The target is the Peptidase S12 Pab87-related C-terminal domain-containing protein from Bacteroidota.

Target sequence, possibly a single domain: MPVEQLQNYVGTYEIDKDFKLIIKLKNDQLFAEATGQNALPIFAESETLFFLKVVDAQLEFEKNDKNEIVKLFLLQNGNRIEAKRTE

Starting minibinder: NDDEPVTEEELEEIEREHPELLRLIRRFRRHMRRRALRTPEGRRAMRELQNKLAILEARLQFGGSGEMRRSLRAQIRAARGALAEGRRRQ

In silico complex, binder last:
Amino acid sequence: MPVEQLQNYVGTYEIDKDFKLIIKLKNDQLFAEATGQNALPIFAESETLFFLKVVDAQLEFEKNDKNEIVKLFLLQNGNRIEAKRTE
Amino acid sequence: NDDEPVTEEELEEIEREHPELLRLIRRFRRHMRRRALRTPEGRRAMRELQNKLAILEARLQFGGSGEMRRSLRAQIRAARGALAEGRRRQ
């Protein structure tokens, strides 16, 4: 995936008041950080599907009709947990 | 083990710091004790508690300080304990 496209995923995605996933870009690598917890690297499997290596989890990003990323789903332990983009 | 009941100290901590979880548990238990878990309201209460448990379990896997992990595990045990009680009372 081209580095300039990685910026499109950067943002804050809220699951609830106490649990947000912050997607950050550092040195051409995307990270997912839960608020007050560790930043973990994420890796593209496709344009909209990313996975973590440290834990068994995936992030599925959803685009709207304008091709803008508006949310992600945390896929873990058979659960699909919606996180809406807030920033 | 995750099957251990929460201690009185852990319950007091959850009540002080995570009152929303206790509201979900109390609402679920209210429908359970009235034998109303199969009503639409009881099903909603169960689903909300199940959703909260899934969120807590996911959060635990992102790591954190020993104190944060301890607190999350106590919350998980509280939610799991309540849901297990509902299964036994059906």

Every structure and binding effect here comes from computation rather than experiment.

What happens if we make the binder swaps I14→L, T39→S and M46→R, at positions with no steady hold on the target? The variant scores level with the starting design, which remains our reference, the best so far. The new side chains also make no lasting contact, which probably explains why little changes.

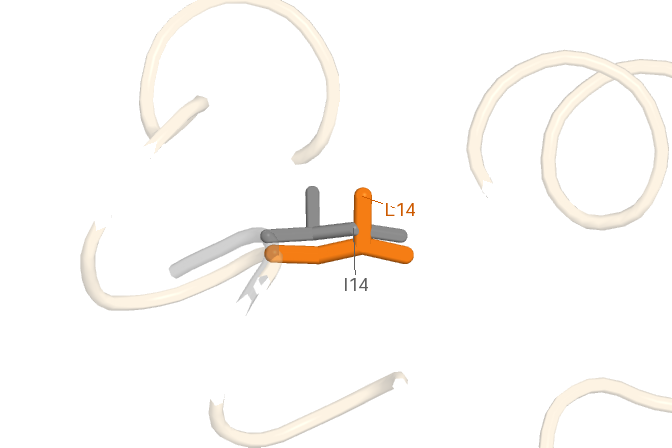
Binder swap I14→L, with no target residue near enough to draw; close-ups show old side chains in gray, new ones in orange and target residues in blue. The close-ups each come from a single predicted structure, whose polar contacts are dashed; some don't hold up in repeat predictions, and the text doesn't count them.

Binder A58, on helix 3, just grazes target F19, L74, Q76 and I81, so what does A58→Y do? It scores below the reference and is dropped. The complex cannot be modelled confidently, so we can only infer that a tyrosine ring needs more room than this spot offers.

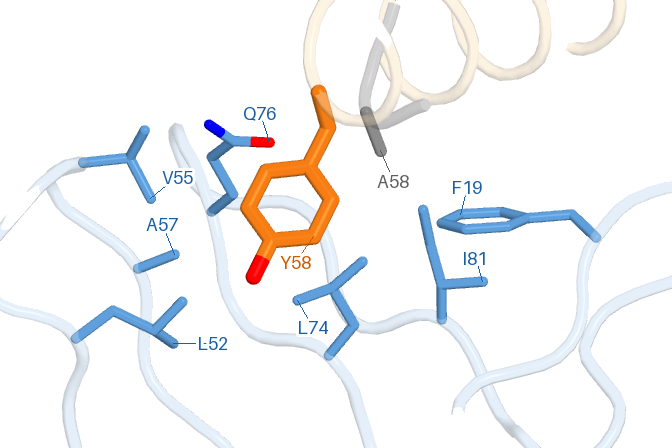
Binder swap A58→Y among target F19, L74, Q76 and I81.

How about M32→I, on binder helix 2, where methionine makes no lasting target contact? This round is about even, and the reference stays. Isoleucine does not engage the target either, so the interface probably never feels the exchange.

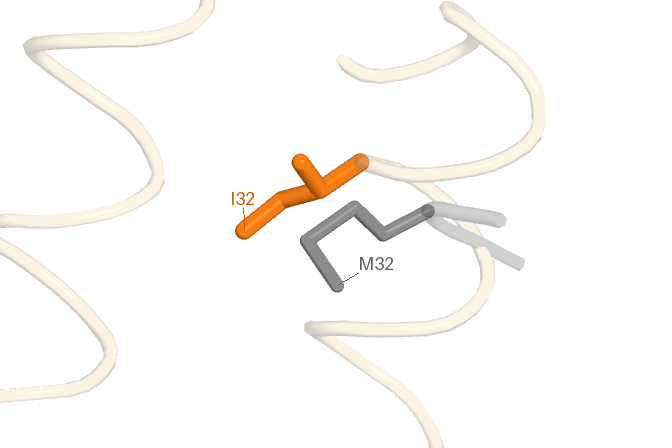
Binder swap M32→I, with no target residue close enough to show.

Binder A54 rests on target N79, while F62 nestles among target F19, L21, A34, Q37, L40 and L52. What would you expect from A54→E with F62→R? The pair badly underperforms in silico, with no reliable placement on the target. Putting a charge into the largely hydrophobic pocket around position 62 is a likely cost, though the glutamate may contribute.

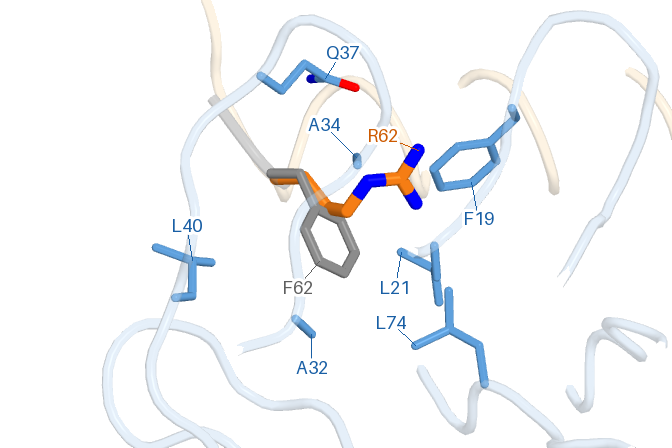
Binder swap F62→R, laid onto the earlier design's pose, near target F19, L21, A34 and L40.

Binder R59 lies against target F19 and hydrogen-bonds to Q37 and the D18 backbone; binder G64 brushes target N38, and M68 leans on target Q37. Where do R59→V, G64→Y and M68→Q together leave us? Roughly level with the reference, which stands. Valine keeps only target F19, tyrosine lies along T35 to Q37 and bonds to the T35 backbone, and glutamine meets G36. These additions, with a new salt bridge from binder K52 to target D18, may offset the lost hydrogen bonds.

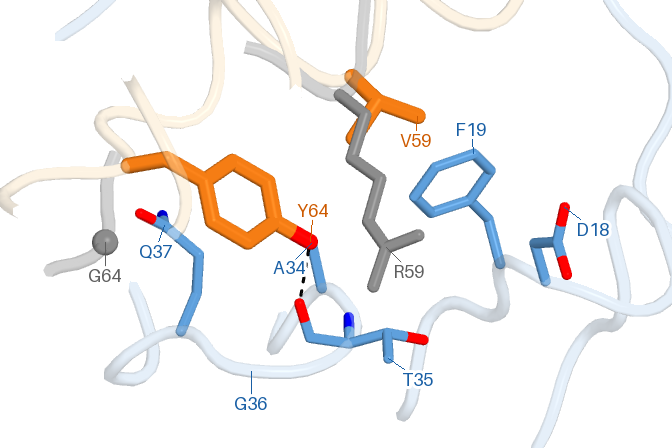
Binder swaps G64→Y and R59→V beside target D18, F19, T35, G36 and Q37.

What if we combine A58→L, Q61→Y and F62→Y, replacing the binder's lightly touching alanine, a glutamine hydrogen-bonded to target Q76, and the phenylalanine in the pocket? The result scores far below the reference. No dependable complex emerges. Each side chain grows, so crowding is plausible, but we cannot single out one swap.

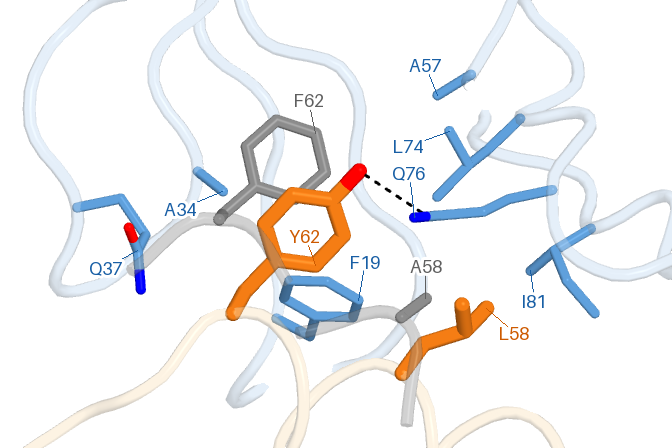
Binder swaps F62→Y and A58→L with target F19, A34, Q37, L74 and Q76.

In the loop after helix 3, binder G63 makes a backbone hydrogen bond to target Q37. How does G63→T fare? It outperforms the reference in silico by a wide margin and takes its place. Threonine packs against target Q37, and binder G64 now supplies a backbone bond to that residue. Binder Q61 gains target V55, while M68 lets go of target Q37. The branched side chain probably adds contact surface and steadies a flexible loop.

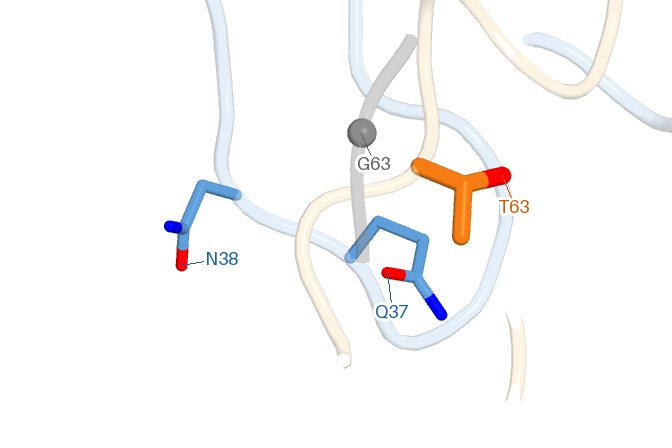
Binder swap G63→T next to target Q37 and N38.

With T63 in place, what comes of R26→E, Q61→S and G64→H? Binder R26 has no stable partner on the target, Q61 lies against target V55 and Q76, and G64 holds the backbone bond to target Q37. The trio scores above the reference, and all three swaps carry forward. Serine hydrogen-bonds to target Q76, and histidine preserves the backbone bond. A small polar side chain may suit this edge of the pocket, although its share of the gain is not isolated.

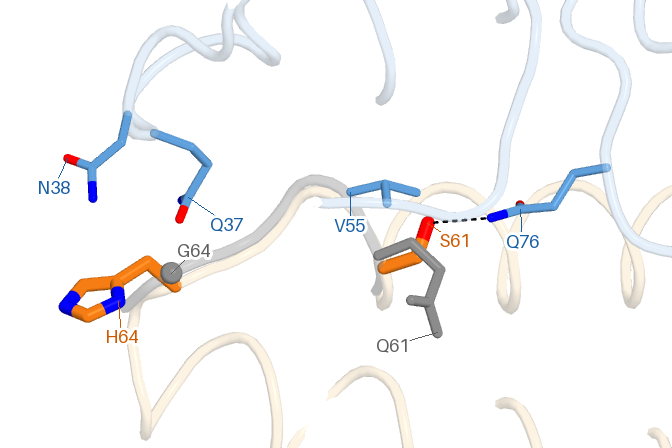
Binder swaps Q61→S and G64→H with target Q37, N38, V55 and Q76.

Binder F62 now sits against target L21, L40, L52 and L74, so what follows from F62→E alone? The design falls far below the reference and has no trustworthy bound arrangement. Glutamate would have to shed water among leucines that cannot compensate its charge, which, with the loss of the ring, likely explains the drop.

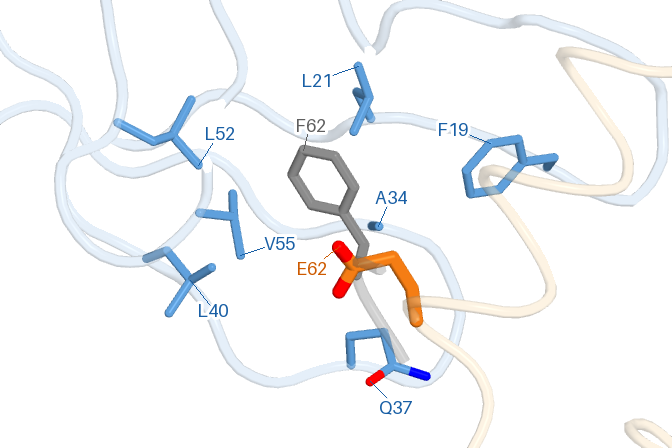
Binder swap F62→E amid target F19, L21, L40 and L52.

And if the swaps are I55→F, A58→I and F62→Y? Binder I55 contacts target I15 and I81, A58 skims the neighbouring surface, and F62 occupies the leucine pocket. In silico, this combination heavily underperforms the reference. Its position on the target is uncertain; perhaps the enlarged helix face no longer fits, or the tyrosine hydroxyl is poorly accommodated.

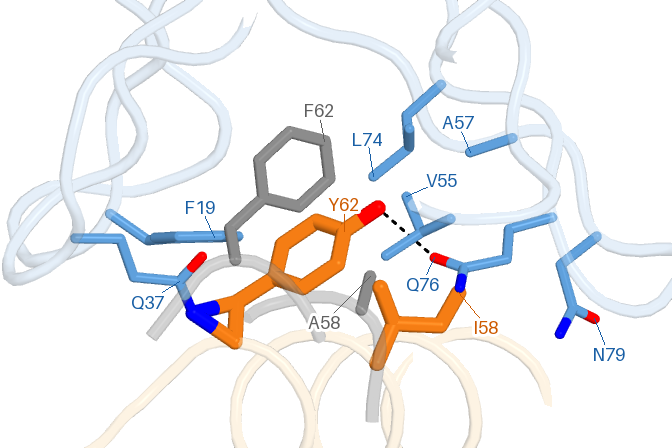
Binder swaps F62→Y and A58→I near target F19, Q37, L74 and Q76.

Binder R59 lies across target D18 and F19 and bonds to the D18 backbone, while binder M68 now has no steady contact. What do R59→H and M68→L bring? They score above the reference, and this variant becomes the new one. Histidine retains only the packing on target F19, and leucine lightly touches Q37. These contacts do not explain the gain.

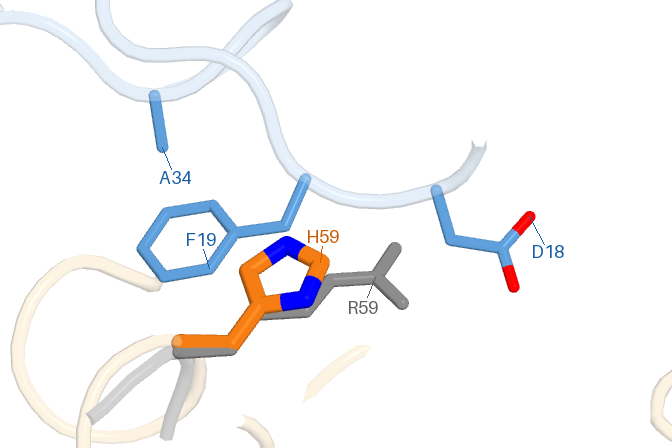
Binder swap R59→H beside target D18, F19 and A34.

How does the target respond to I55→V and F62→L, which shrink the binder residues facing its I15 and I81 and its leucine pocket, respectively? This round lands far below the reference. Valine keeps both partners and adds target F19, but binder L62 meets target F19 and A34 instead of the leucines. An underfilled pocket seems the likelier cause, though the swaps are not tested apart.

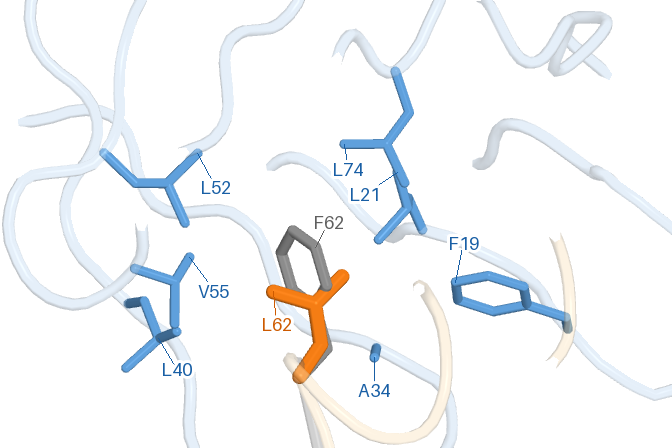
Binder swap F62→L with target F19, L21, A34, L40, L52 and L74.

In the reference, binder E20 on helix 2 forms a salt bridge with target K17, S61 bonds to target Q76, and F62 fills the pocket. What is your guess for E20→R, S61→Y and F62→H? Together they underperform severely in silico. The salt bridge disappears, tyrosine reaches target V55, Q76 and the D56 backbone, and histidine bonds to Q76 instead of packing among the leucines. New polar contacts apparently cannot repay those losses.

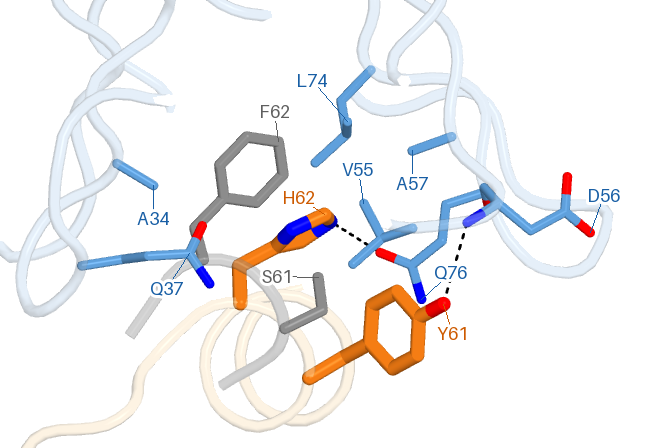
Binder swaps F62→H and S61→Y near target V55, D56, L74 and Q76.

What about F62→W in the pocket, together with H64→G, where the binder's histidine rests on target N38 and makes a backbone bond to Q37? The variant scores below the reference. Tryptophan keeps the target's leucines, adds A32 and A34, and hydrogen-bonds to Q76; glycine keeps the backbone bond but loses N38. The larger ring may shift the helix, since binder A54 leaves target N79, or glycine may loosen the loop.

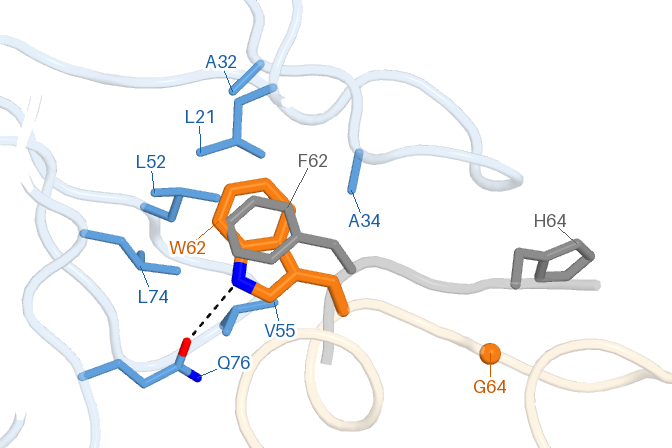
Binder swaps F62→W and H64→G with target L21, A32, A34, L52, L74 and Q76.

Binder E20 pairs with target K17, A58 grazes the target's strands, and T63 presses on target Q37. What if we shorten each, with E20→D, A58→G and T63→G? We end up far below the reference. Aspartate preserves the salt bridge, but both glycines make only glancing contact, and binder S65 loses its backbone bond to target Q37. Removing threonine is a natural suspect given its earlier effect alone, and glycine at 58 could also weaken the helix.

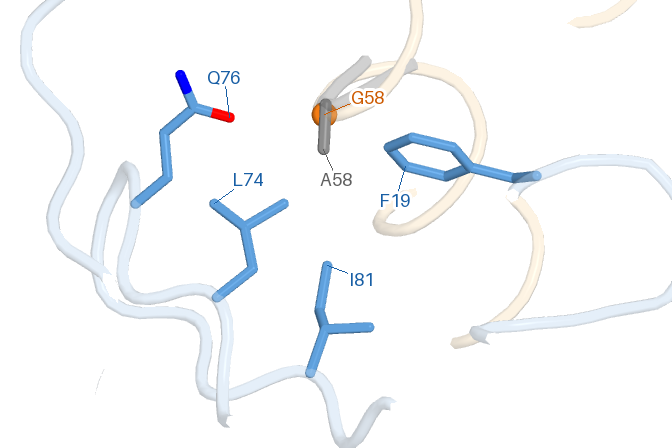
Binder swap A58→G facing target F19, L74, Q76 and I81.

Where do A54→F, A58→K and L68→G take us? Binder A54 sits on target N79, A58 lies just within reach of target F19, L74, Q76 and I81, and L68 brushes target Q37. The design greatly underperforms the reference in silico and cannot be placed with confidence. Bulk at the two alanine sites, with a charge near hydrophobic residues, may keep the helix from settling.

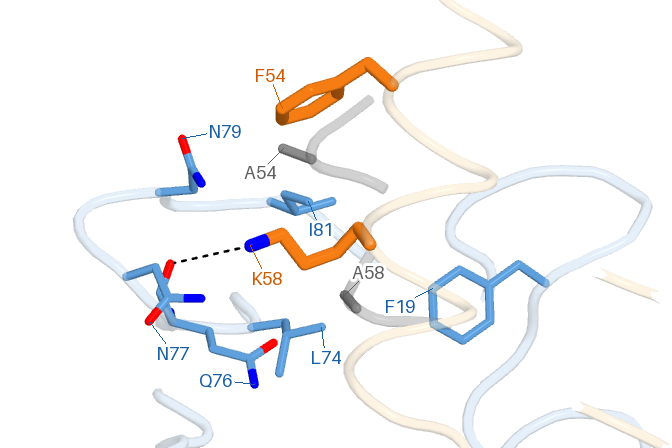
Binder swaps A58→K and A54→F near target F19, L74, N79 and I81.

Binder H59 lies against target F19, so how much does H59→M matter? A great deal: it scores far below the reference. Methionine keeps F19 and adds target I15, yet binder F62 loses target L21, H64 loses target N38, and S65 loses its bond to target Q37. A local gain seems to come at the expense of the fit in the pocket and loop.

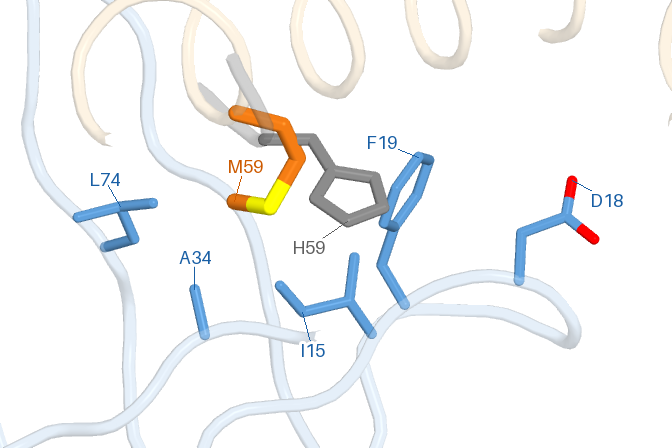
Binder swap H59→M among target I15, D18, F19 and A34.

What happens when H59→R, S61→Q and T63→G restore the starting residues at binder positions now touching target F19, Q76 and Q37, respectively? In silico the variant underperforms by a large margin. Arginine regains target D18, glutamine contacts Q76 without the hydrogen bond, and glycine scarcely reaches Q37. Binder S65 again loses its backbone bond, and H64 slips off target N38. This fits a role for T63 in organising the loop, though the other reversals may count too.

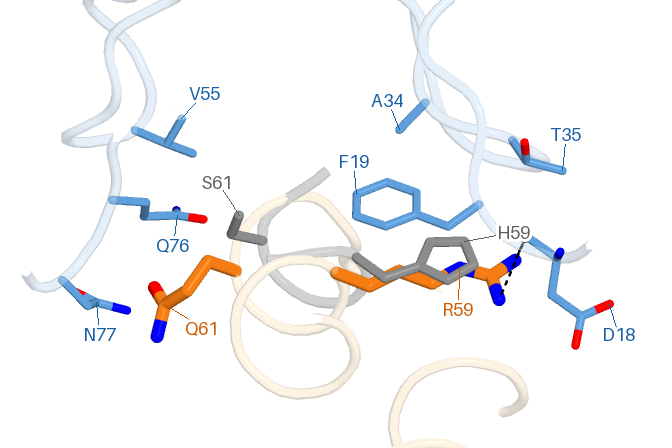
Binder swaps H59→R and S61→Q with target D18, F19, V55 and Q76.

Binder H64 bonds through its backbone to target Q37 and leans on N38, so what does H64→N change? It scores about the same as the reference, and histidine stays. Asparagine keeps both contacts and adds a hydrogen bond to the backbone of target N38. That bond may simply replace one with water, leaving little net benefit.

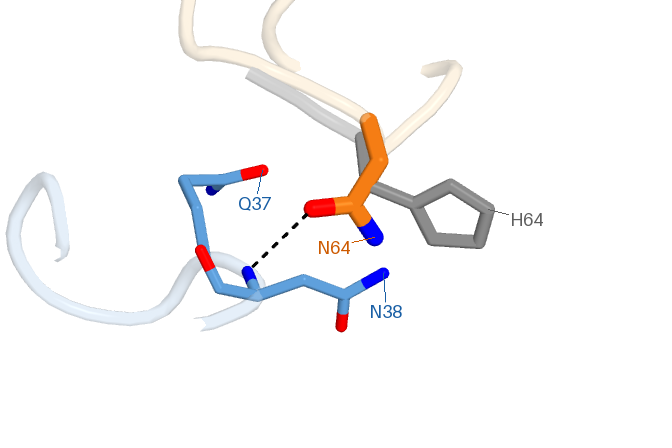
Binder swap H64→N beside target Q37 and N38.

The best design overall is therefore the reference carrying R26→E, R59→H, Q61→S, G63→T, G64→H and M68→L. It scores far above the start, and its interface is predicted with confidence.

Final sequence: NDDEPVTEEELEEIEREHPELLRLIERFRRHMRRRALRTPEGRRAMRELQNKLAILEAHLSFTHSGELRRSLRAQIRAARGALAEGRRRQ

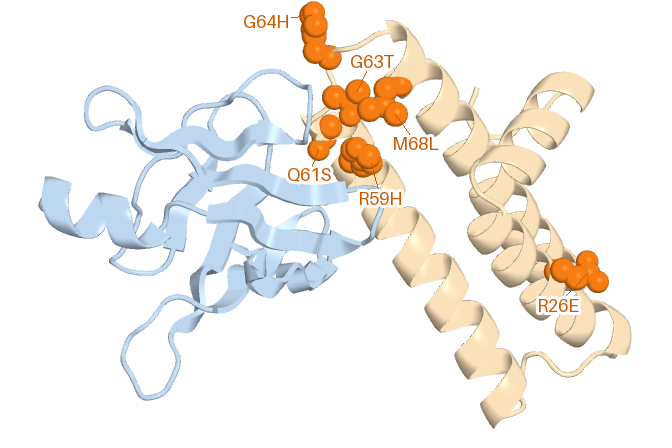
The whole final complex, with the target in pale blue, the binder in pale orange and side chains that differ from the start as orange spheres.

So what does this target want from a binder? The predictions favor a helix lying against the target's strands, with phenylalanine at binder position 62 in the pocket of target L21, L40, L52 and L74. Along that helix, they favor hydrophobic I55 against target I15 and I81, and small alanines at 54 and 58. The best design also sets H59 on target F19 and S61 beside target Q76, though each arrives in company with other swaps.

In the following loop, the predictions strongly favor threonine over glycine at 63, packed on target Q37 while the backbones of binder residues 64 and 65 hydrogen-bond to it. Histidine and asparagine serve about equally at 64. Salt bridges from binder E20 to target K17 and from binder K52 to target D16 complete the modelled interface, although neither is tested alone.

What the predictions disfavor is charge at 62, bulk at 58, methionine at 59 and a return to glycine at 63. Every variant that replaces F62 scores below its reference, even with another aromatic ring, though only glutamate is tried by itself. For predicted binding, keeping the pocket filled and the loop seated appears to matter more than adding contacts around them.